# Reshaping a nanobody against an archaeal protein tyrosine phosphatase

The starting design was a 113-residue nanobody that sat with its CDR2 along an exposed strand of the target, a protein tyrosine phosphatase from a Nitrososphaeria archaeon. All structures and effects described here came from computational prediction, not from experiment.

Target sequence: MRDRLRSSFYITSHVSPYKTSYKAIYIFNYKWKIEDKLSMSRAGELGRLIRGIMTDRPYNFSWFTEEIAASGRPVNKDQLEWLVKNGIKAIISLTEERLPSKFIEGLGIEYIHYPLIDHEEPSVEQLVELVNLIDQYLKMGKPVLIHCAAGLGRTGTLLASYLVLKKGFNANEAIREVRMKRPGSIEPCQENAVRLLEEYIKINRIK

Starting nanobody: DVQLQASGGGSVQAGGSLRLSCVASQNISIFVEMGWYRQVPGSQRERVALIFNNGEGYAGSVEGRFTISRDNAKNSIYLQMNNLKPEDSAVYYCRAWRRKDYWGQGTQVTVSS

In silico complex, binder last:
């Protein structure tokens, strides 16, 4: 896990050229603080916290499509304000805990908290619900941010599920597309969730 | 067919609270999402709150003041509205979605200065 996150962060070529060289920010990785609290991914989560404090935007932010963006967890109100200034109208938060209301109040964005268990595969039902929610925002003309802790595992799985359900990708194509745009996305166990979703569609003819 | 019945509206002074209820004629676990919408005359119906089996969300204008909840045993969802403001005055509608929309009858909320 640490190696995957470190590798993904190192290959941040999808970061805007204007804000180039996130390699330097990678050095400010404060991985150990989150590890001490959660006893989970030590270096990766602490590093995301430190990088979040050092930048004006959420860690690992990028546009996946013209209307769907992805990132790690926003850590303060300034980052939420940055998201609003950059066109985000809705946030789907996949972390176990909500973002504090004080970060969100007064910004005029819709905030959805839909916790998914970290490092586990989501159920087909959860993925269908979340993809339909994304589709609703797109039909409303509201660019949407999807985030989890790093913006890679749970977030990547949901992005791949969106491609399968709404863009006609098969599971392997969707996973490759997400990983190409967001290196390090989708843990091995989460690949299975995307494959199960594809099979569910074939059996149930879901649109 | 699904019937949704909303209740709990009324008149209250600014700063007050109300709790809306929406009772479904069927087990609410079958819906992909449920929620509350509101409408003032001459305007489009706007989304106030959503609830899923495993998540919930709010419009920015009500964040921190309103809380949506569900009780599967009573086939009901609720909207607790605190610190009400005159701009919260509207007809509130319950919605459920599974392949198509189901709408309840509105319940009037009036917040006076």
């Amino acid at each position: 896990m640490r190696d995957r996150l470190r590798s993904s962060f190192y290959i941040t070529s999808h970061v805007s050229p204007y804000k180039t060289s996130y390699k330097a920010i990678y050095i400010f990785n404060y991985k150990w603080k989150i590890e001490d609290k959660l006893s989970m991914s030590r270096a990766g989560e602490l590093g995301r916290l430190i990088r979040g404090i050092m930048t004006d935007r959420p860690y690992n932010f990028s546009w996946f499509t013209e209307e769907i963006a992805a990132s790690g967890r926003p850590v303060n109100k300034d980052q939420l304000e940055w998201l609003v200034k950059n066109g985000i109208k809705a946030i789907i938060s996949l972390t176990e805990e909500r973002l504090p209301s004080k970060f969100i109040e007064g910004l005029g964005i819709e905030y959805i908290h839909y916790p998914l268990i970290d490092h586990e595969e989501p159920s087909v039902e959860q993925l269908v619900e979340l993809v339909n929610l994304i589709d609703q925002y797109l039909k409303m003309g509201k660019p949407v941010l999807i985030h989890c802790a790093a913006g890679l595992g749970r977030t990547g799985t949901l992005l791949a599920s969106y491609l399968v359900l709404k863009k006609g990708f098969n599971a392997n194509e969707a996973i490759r597309e997400v990983r190409m745009k967001r290196p390090g996305s989708i843990e091995p166990c989460q690949e299975n969730a995307v494959r199960l979703l594809e099979e569910y569609i074939k059996i149930n003819r879901i649109k | 067919d699904v019937q949704l019945q909303a209740s709990g509206g009324g008149s209250v002074q600014a700063g007050g609270s109300l709790r809306l209820s929406c009772v479904a004629s069927q087990n609410i676990s079958i819906f992909v999402e449920m929620g509350w919408y509101r409408q003032v005359p001459g305007s489009q119906r706007e989304r106030v709150a959503l609830i899923f089996n495993n998540g919930e969300g709010y419009a920015g204008s009500v964040e921190g003041r309103f809380t949506i909840s569900r009780d599967n045993a009573k086939n009901s969802i609720y909207l607790q509205m605190n610190n009400l403001k005159p701009e919260d005055s509207a007809v509130y509608y319950c919605r459920a979605w599974r392949r198509k929309d189901y709408w309840g009858q509105g319940t009037q909320v009036t917040v006076s200065s």

Residues are numbered sequentially along each chain, not by an antibody scheme.

The nanobody's Glu56, Tyr58 and Gly60 formed backbone hydrogen bonds with the target's His113, Tyr111 and Ile109, respectively. Its Phe52 and Asn54 rested against target Tyr114, while in CDR1, Val32 touched target Glu129 and Glu33 hydrogen-bonded to target Gln136. In the framework, Arg47 formed a salt bridge with target Glu110 and hydrogen bonds with Gln136 and Tyr137. Framework Glu63 paired with target Arg98 and also reached Ser101 and Ile104.

Each mutant carried one replacement in the nanobody and was compared with the template, meaning the best design up to that point.

## 1. Asn54 to Gly

Asn54, in CDR2, lay against target Tyr114 and hydrogen-bonded to the backbone of Pro115. Replacing it with glycine gave a predicted gain, and this mutant became the template.

The backbones of Gly54 and its neighbor Asn53 now both hydrogen-bonded to target Glu129, which Val32 no longer touched. Farther away, the nanobody's Gly60 added a backbone bond to target Gly106, and Glu63 settled against target Ser101. The loop had probably shifted to present its backbone to the glutamate, an arrangement that asparagine may have discouraged.

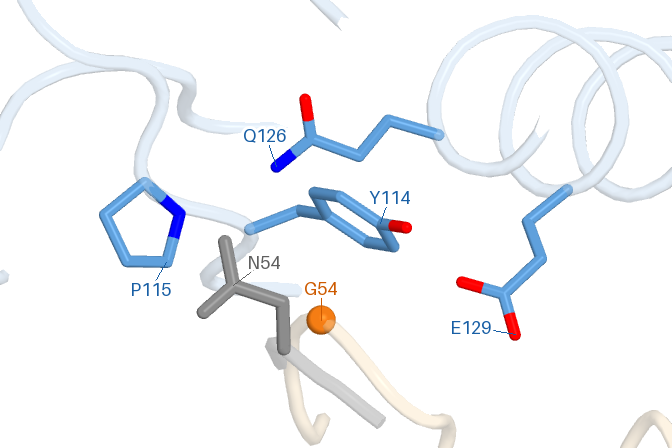
Asn54 to Gly near target Tyr114, Pro115, Gln126 and Glu129, with the old side chain in gray, the new residue in orange and the target's residues in blue. Each close-up shows one of several predicted models, with close polar atoms joined by dashes; the description keeps to bonds found in a majority of the models.

## 2. Gly54 to Tyr

Gly54 met target Glu129 through its backbone alone. Giving it a tyrosine ring left the prediction essentially unchanged, so the template kept glycine.

Tyr54 leaned on target Tyr114, Glu125 and Gln126, and both it and Asn53 hydrogen-bonded to Glu125. However, the bond from position 54 to Glu129 disappeared, as did the contacts of Gly60 with target Gly106 and of Glu63 with target Glu105. The additions and losses may have canceled out.

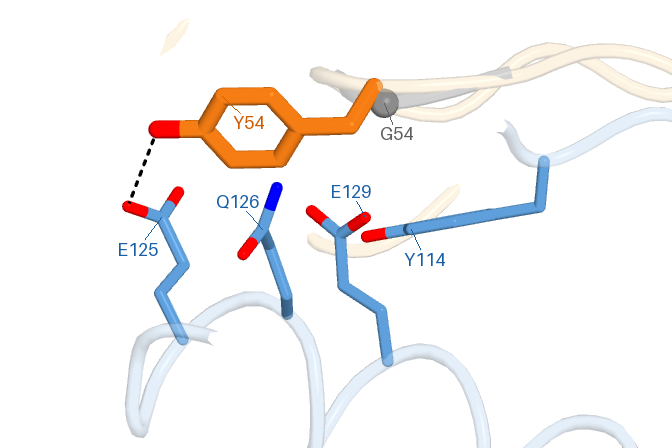
Gly54 to Tyr, shown with target Tyr114, Glu125, Gln126 and Glu129.

## 3. Phe52 to Arg

The ring of Phe52, in CDR2, nestled among target Tyr114, Glu129 and Leu133. Arginine here produced a large predicted loss and was not kept.

The mutant could not be placed reliably on the target. Although Glu129 might seem to invite a positive charge, the patch is largely hydrophobic, and partly burying an arginine there would probably cost more than a salt bridge could repay.

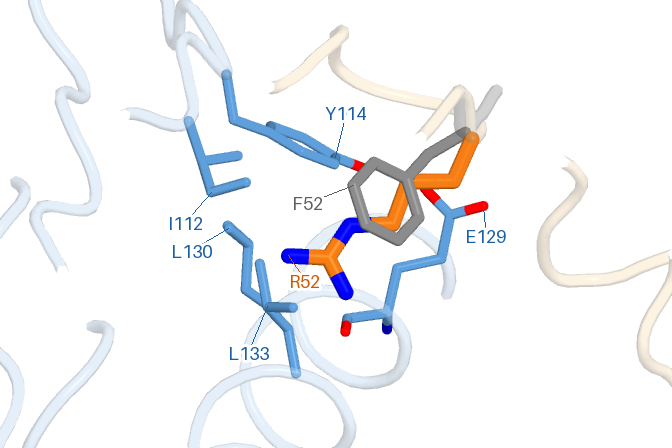
Phe52 to Arg, overlaid on the template's pose beside target Ile112, Tyr114, Glu129, Leu130 and Leu133.

## 4. Phe52 to Ile

The same phenylalanine, lying against target Tyr114, Glu129 and Leu133, was next replaced with isoleucine. The predicted gain was large, and the template now carried both Ile52 and Gly54.

Ile52 stayed in contact with Tyr114 and Glu129 but no longer reached Leu133, so added contacts cannot explain the gain. A compact, branched hydrophobic side chain may simply have fitted the space more comfortably than a broad ring.

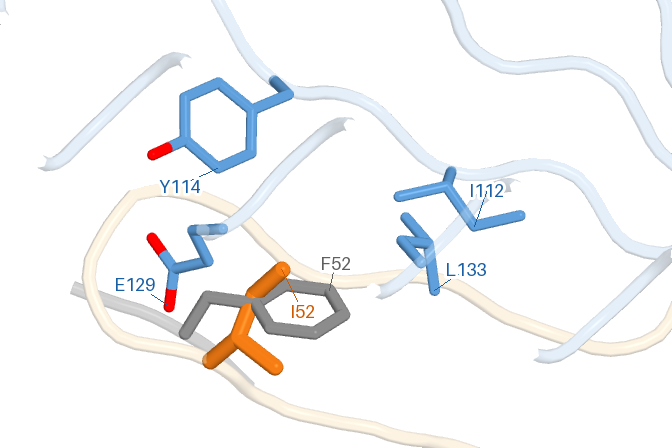
Phe52 to Ile among target Ile112, Tyr114, Glu129 and Leu133.

## 5. Leu50 to Val

Leu50, in CDR2, only grazed target Glu110, Ile112 and Tyr137. Shortening it to valine was expected to hurt, and leucine stayed.

Val50 retained just a faint contact with Ile112. Leucine's extra reach probably helped fill the space between the target's strand and helix, even though its contacts were light.

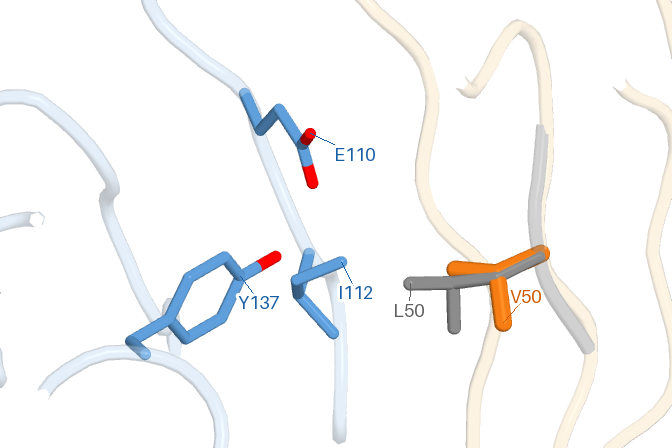
Leu50 to Val opposite target Glu110, Ile112 and Tyr137.

## 6. Gly55 to Ile

Gly55, in CDR2, brushed target His113 and Tyr114. With isoleucine in its place, the predicted loss was large, and the template stood.

No dependable complex emerged. A branched side chain may have crowded the target's strand, or the turn may have needed backbone angles that glycine adopts far more easily.

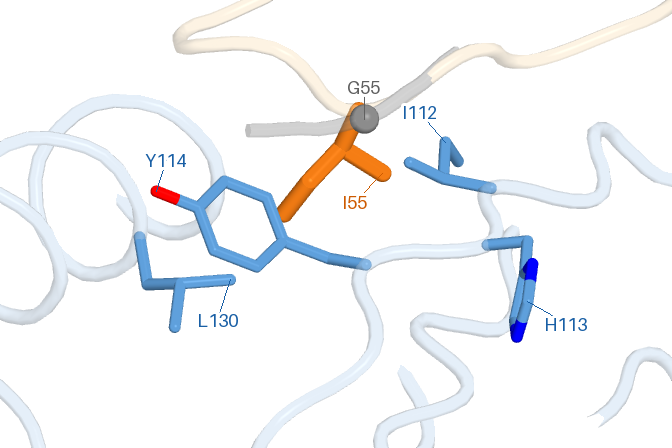
Gly55 to Ile, superimposed on the template's pose near target Ile112, His113, Tyr114 and Leu130.

## 7. Gly57 to Tyr

Gly57 sat between two CDR2 residues that bonded to the target's backbone, and made only light contact with target Tyr111 and Ile112. Tyrosine was expected to hurt badly and was dropped.

The mutant's position on the target was uncertain. Backbone pairing brings two chains close together, and a bulky ring probably held them apart. A residue with few contacts does not necessarily have room to grow.

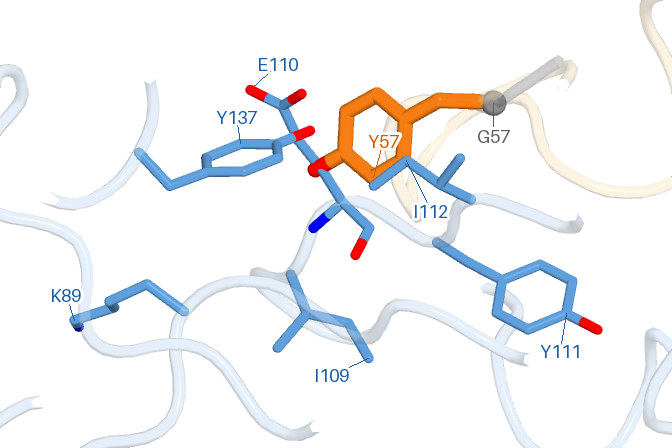
Gly57 to Tyr, laid onto the template's pose with target Lys89, Ile109, Glu110, Tyr111, Ile112 and Tyr137.

## 8. Ile52 to Lys

Ile52 rested on target Tyr114 and Glu129. Exchanging it for lysine brought a large predicted loss, so isoleucine remained.

No trustworthy binding mode was found. As with arginine, the nearby glutamate apparently could not compensate for a charge placed on this hydrophobic patch.

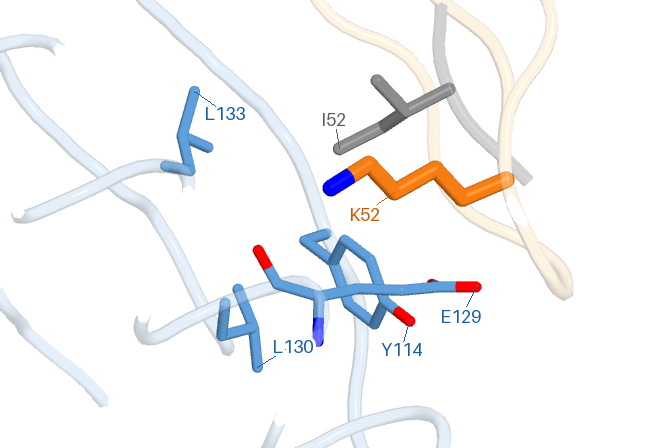
Ile52 to Lys beside target Tyr114, Glu129, Leu130 and Leu133.

## 9. Glu33 to Leu

Glu33, in CDR1, hydrogen-bonded to Gln136 on a target helix. Leucine at this position was expected to hurt severely, and the template was retained.

The nanobody moved to a different pose, in which Leu33 had no consistent partner on the target. A leucine side chain cannot form hydrogen bonds, which suggests that the glutamate's polar contact had helped fix the nanobody's orientation.

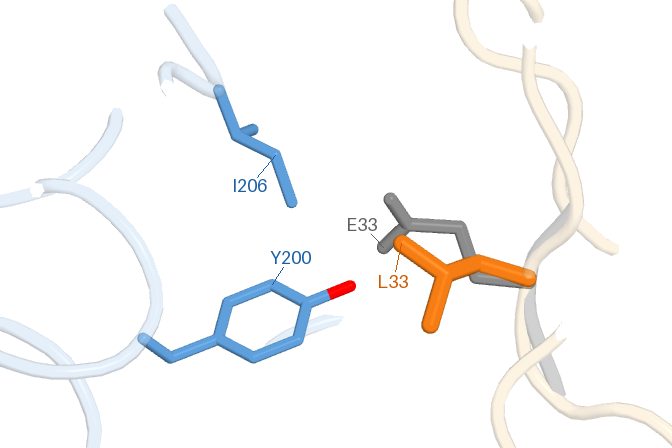
Glu33 to Leu, with the template nanobody laid onto the mutant's pose and target Tyr200 and Ile206 drawn.

## 10. Glu56 to Asp

Glu56, in CDR2, formed a salt bridge with target Arg98 and paired its backbone with that of His113. Shortening it to aspartate was expected to help, and Asp56 joined Ile52 and Gly54 in the template.

Both interactions persisted, so the contacts alone do not account for the gain. Aspartate has one fewer rotatable bond and may have held the same salt bridge with less loss of freedom.

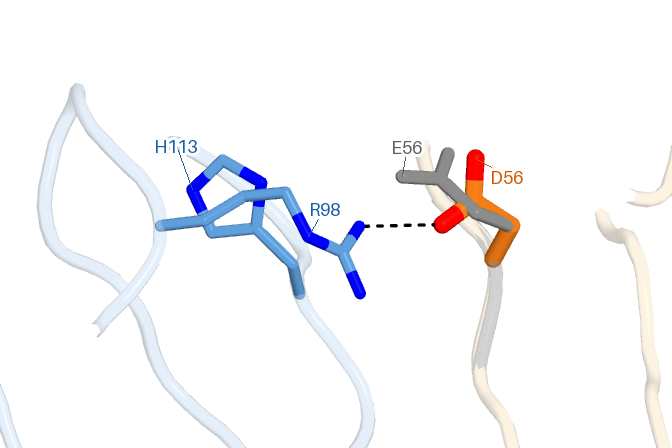
Glu56 to Asp facing target Arg98 and His113.

## 11. Tyr58 to Gln

Tyr58, in CDR2, was bonded backbone to backbone with target Tyr111. A large predicted loss followed its replacement with glutamine, which was not adopted.

The complex could no longer be modelled with confidence. Glutamine offers the same backbone groups, so the lost side chain probably mattered in another way, perhaps by supporting the local fold of the nanobody.

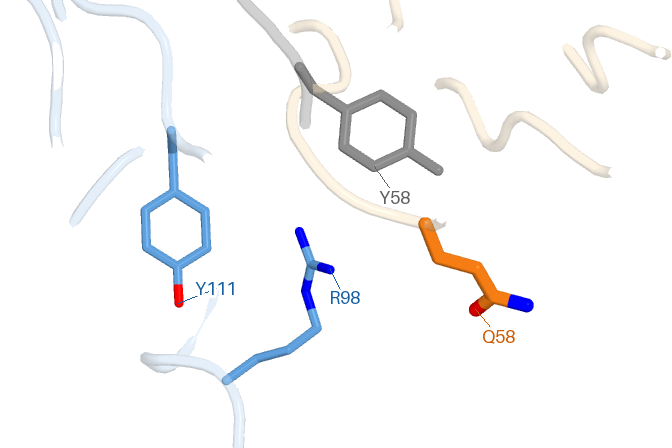
Tyr58 to Gln, overlaid on the template's pose near target Arg98 and Tyr111.

## 12. Asn53 to Asp

Asn53, in CDR2, hydrogen-bonded through its backbone to target Glu129. Aspartate, nearly identical in shape, gave a large predicted loss and was set aside.

The backbone bond survived, but the new carboxylate lay close to that of Glu129. Repulsion between the two negative charges was the likely cause.

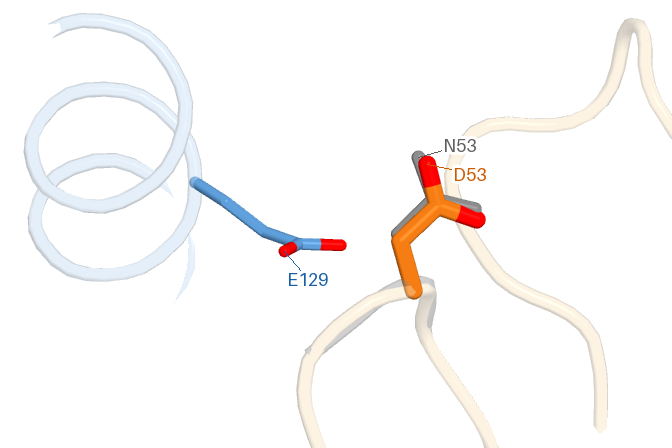
Asn53 to Asp next to target Glu129.

## 13. Ile52 to Asp

Ile52, still in contact with target Tyr114 and Glu129, was changed to aspartate. This replacement was expected to hurt greatly, leaving the template as it was.

The mutant had no well-defined place on the target. Aspartate removed hydrophobic surface and would have put a negative charge near Glu129. Charges of both signs had now fared poorly here, consistent with a site that prefers nonpolar side chains.

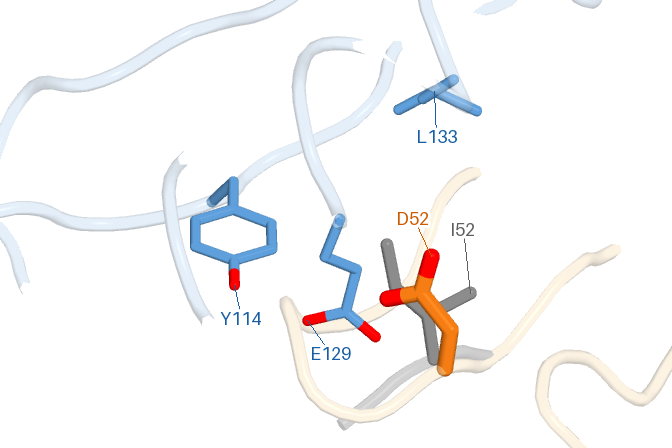
Ile52 to Asp, superimposed on the template's pose with target Tyr114, Glu129 and Leu133.

## 14. Tyr58 to Asp

Tyr58, the backbone partner of target Tyr111, was replaced with aspartate. The result was a large predicted loss, and tyrosine was kept.

No reliable pose was obtained, despite the positive charge of nearby target Arg98. Since neutral glutamine had also fared badly, losing the aromatic ring seemed a likelier cause than gaining a charge.

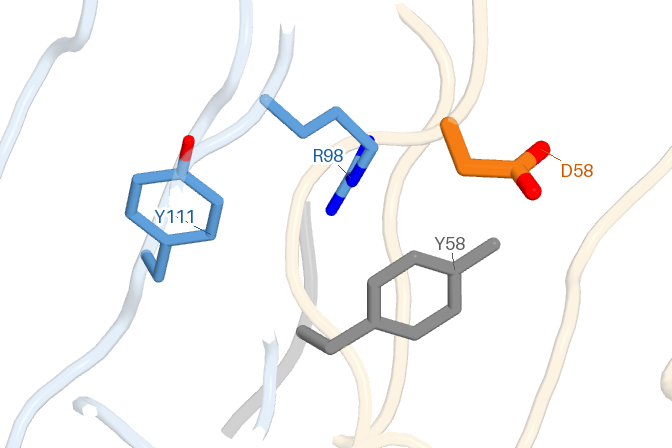
Tyr58 to Asp, laid onto the template's pose beside target Arg98 and Tyr111.

## 15. Gly54 to Phe

Gly54 still hydrogen-bonded to target Glu129 through its backbone. Phenylalanine was expected neither to help nor to hurt appreciably, and glycine stayed.

Phe54 kept that bond and lay against target Tyr114, Glu125 and Gln126, while Asn53 pressed against Glu129. The extra contacts brought no clear benefit. With tyrosine also tolerated, the earlier gain from glycine was unlikely to reflect a simple lack of space.

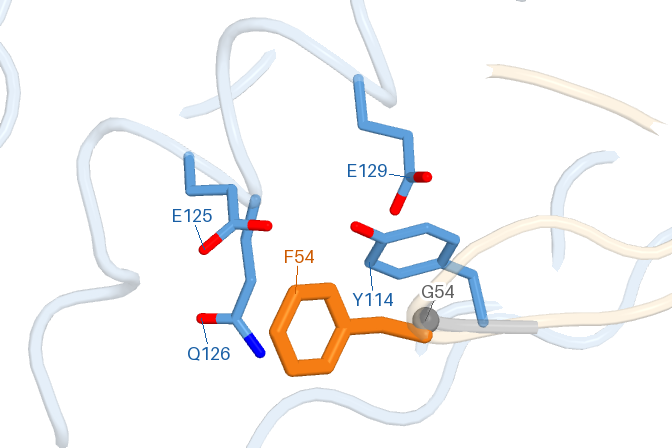
Gly54 to Phe with target Tyr114, Glu125, Gln126 and Glu129.

## The final design

The best design was mutant 10, which combined Phe52 to Ile, Asn54 to Gly and Glu56 to Asp. It showed a large predicted gain over the start, and its interface was modelled with confidence.

Final nanobody: DVQLQASGGGSVQAGGSLRLSCVASQNISIFVEMGWYRQVPGSQRERVALIINGGDGYAGSVEGRFTISRDNAKNSIYLQMNNLKPEDSAVYYCRAWRRKDYWGQGTQVTVSS

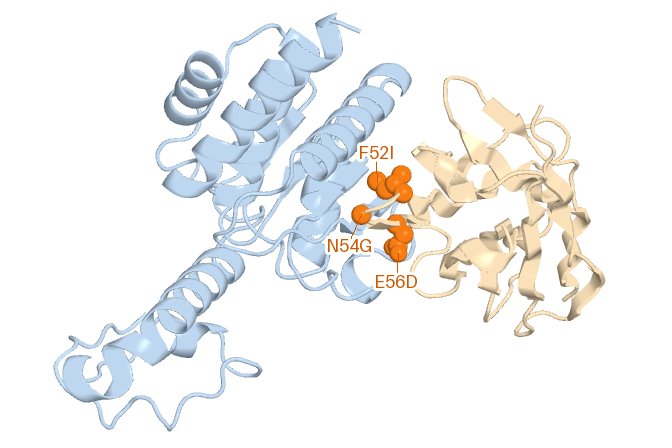
The final complex, with the target in pale blue, the nanobody in pale orange and the side chains that differ from the start as orange spheres.

## What this target wants from a binder

The predictions favor a CDR2 that lies close along the target's strand, pairing its backbone with Tyr111 and His113. On the nanobody, that means keeping glycine at 55 and 57, tyrosine at 58, and leucine rather than valine at 50. Position 52 does best with a compact hydrophobic side chain, isoleucine, against target Tyr114. Position 56 favors aspartate over glutamate opposite target Arg98.

At the loop tip, the predictions favor a neutral Asn53, whose backbone meets target Glu129, and glycine at 54, although aromatic rings do about as well there. Glu33 is worth keeping for its bond to target Gln136. Framework Arg47, Gly60 and Glu63 also carry the modelled interface, but were never varied.

The changes to avoid are any charge at 52, a negative charge at 53, bulk at 55 or 57, a smaller polar residue at 58 and leucine at 33.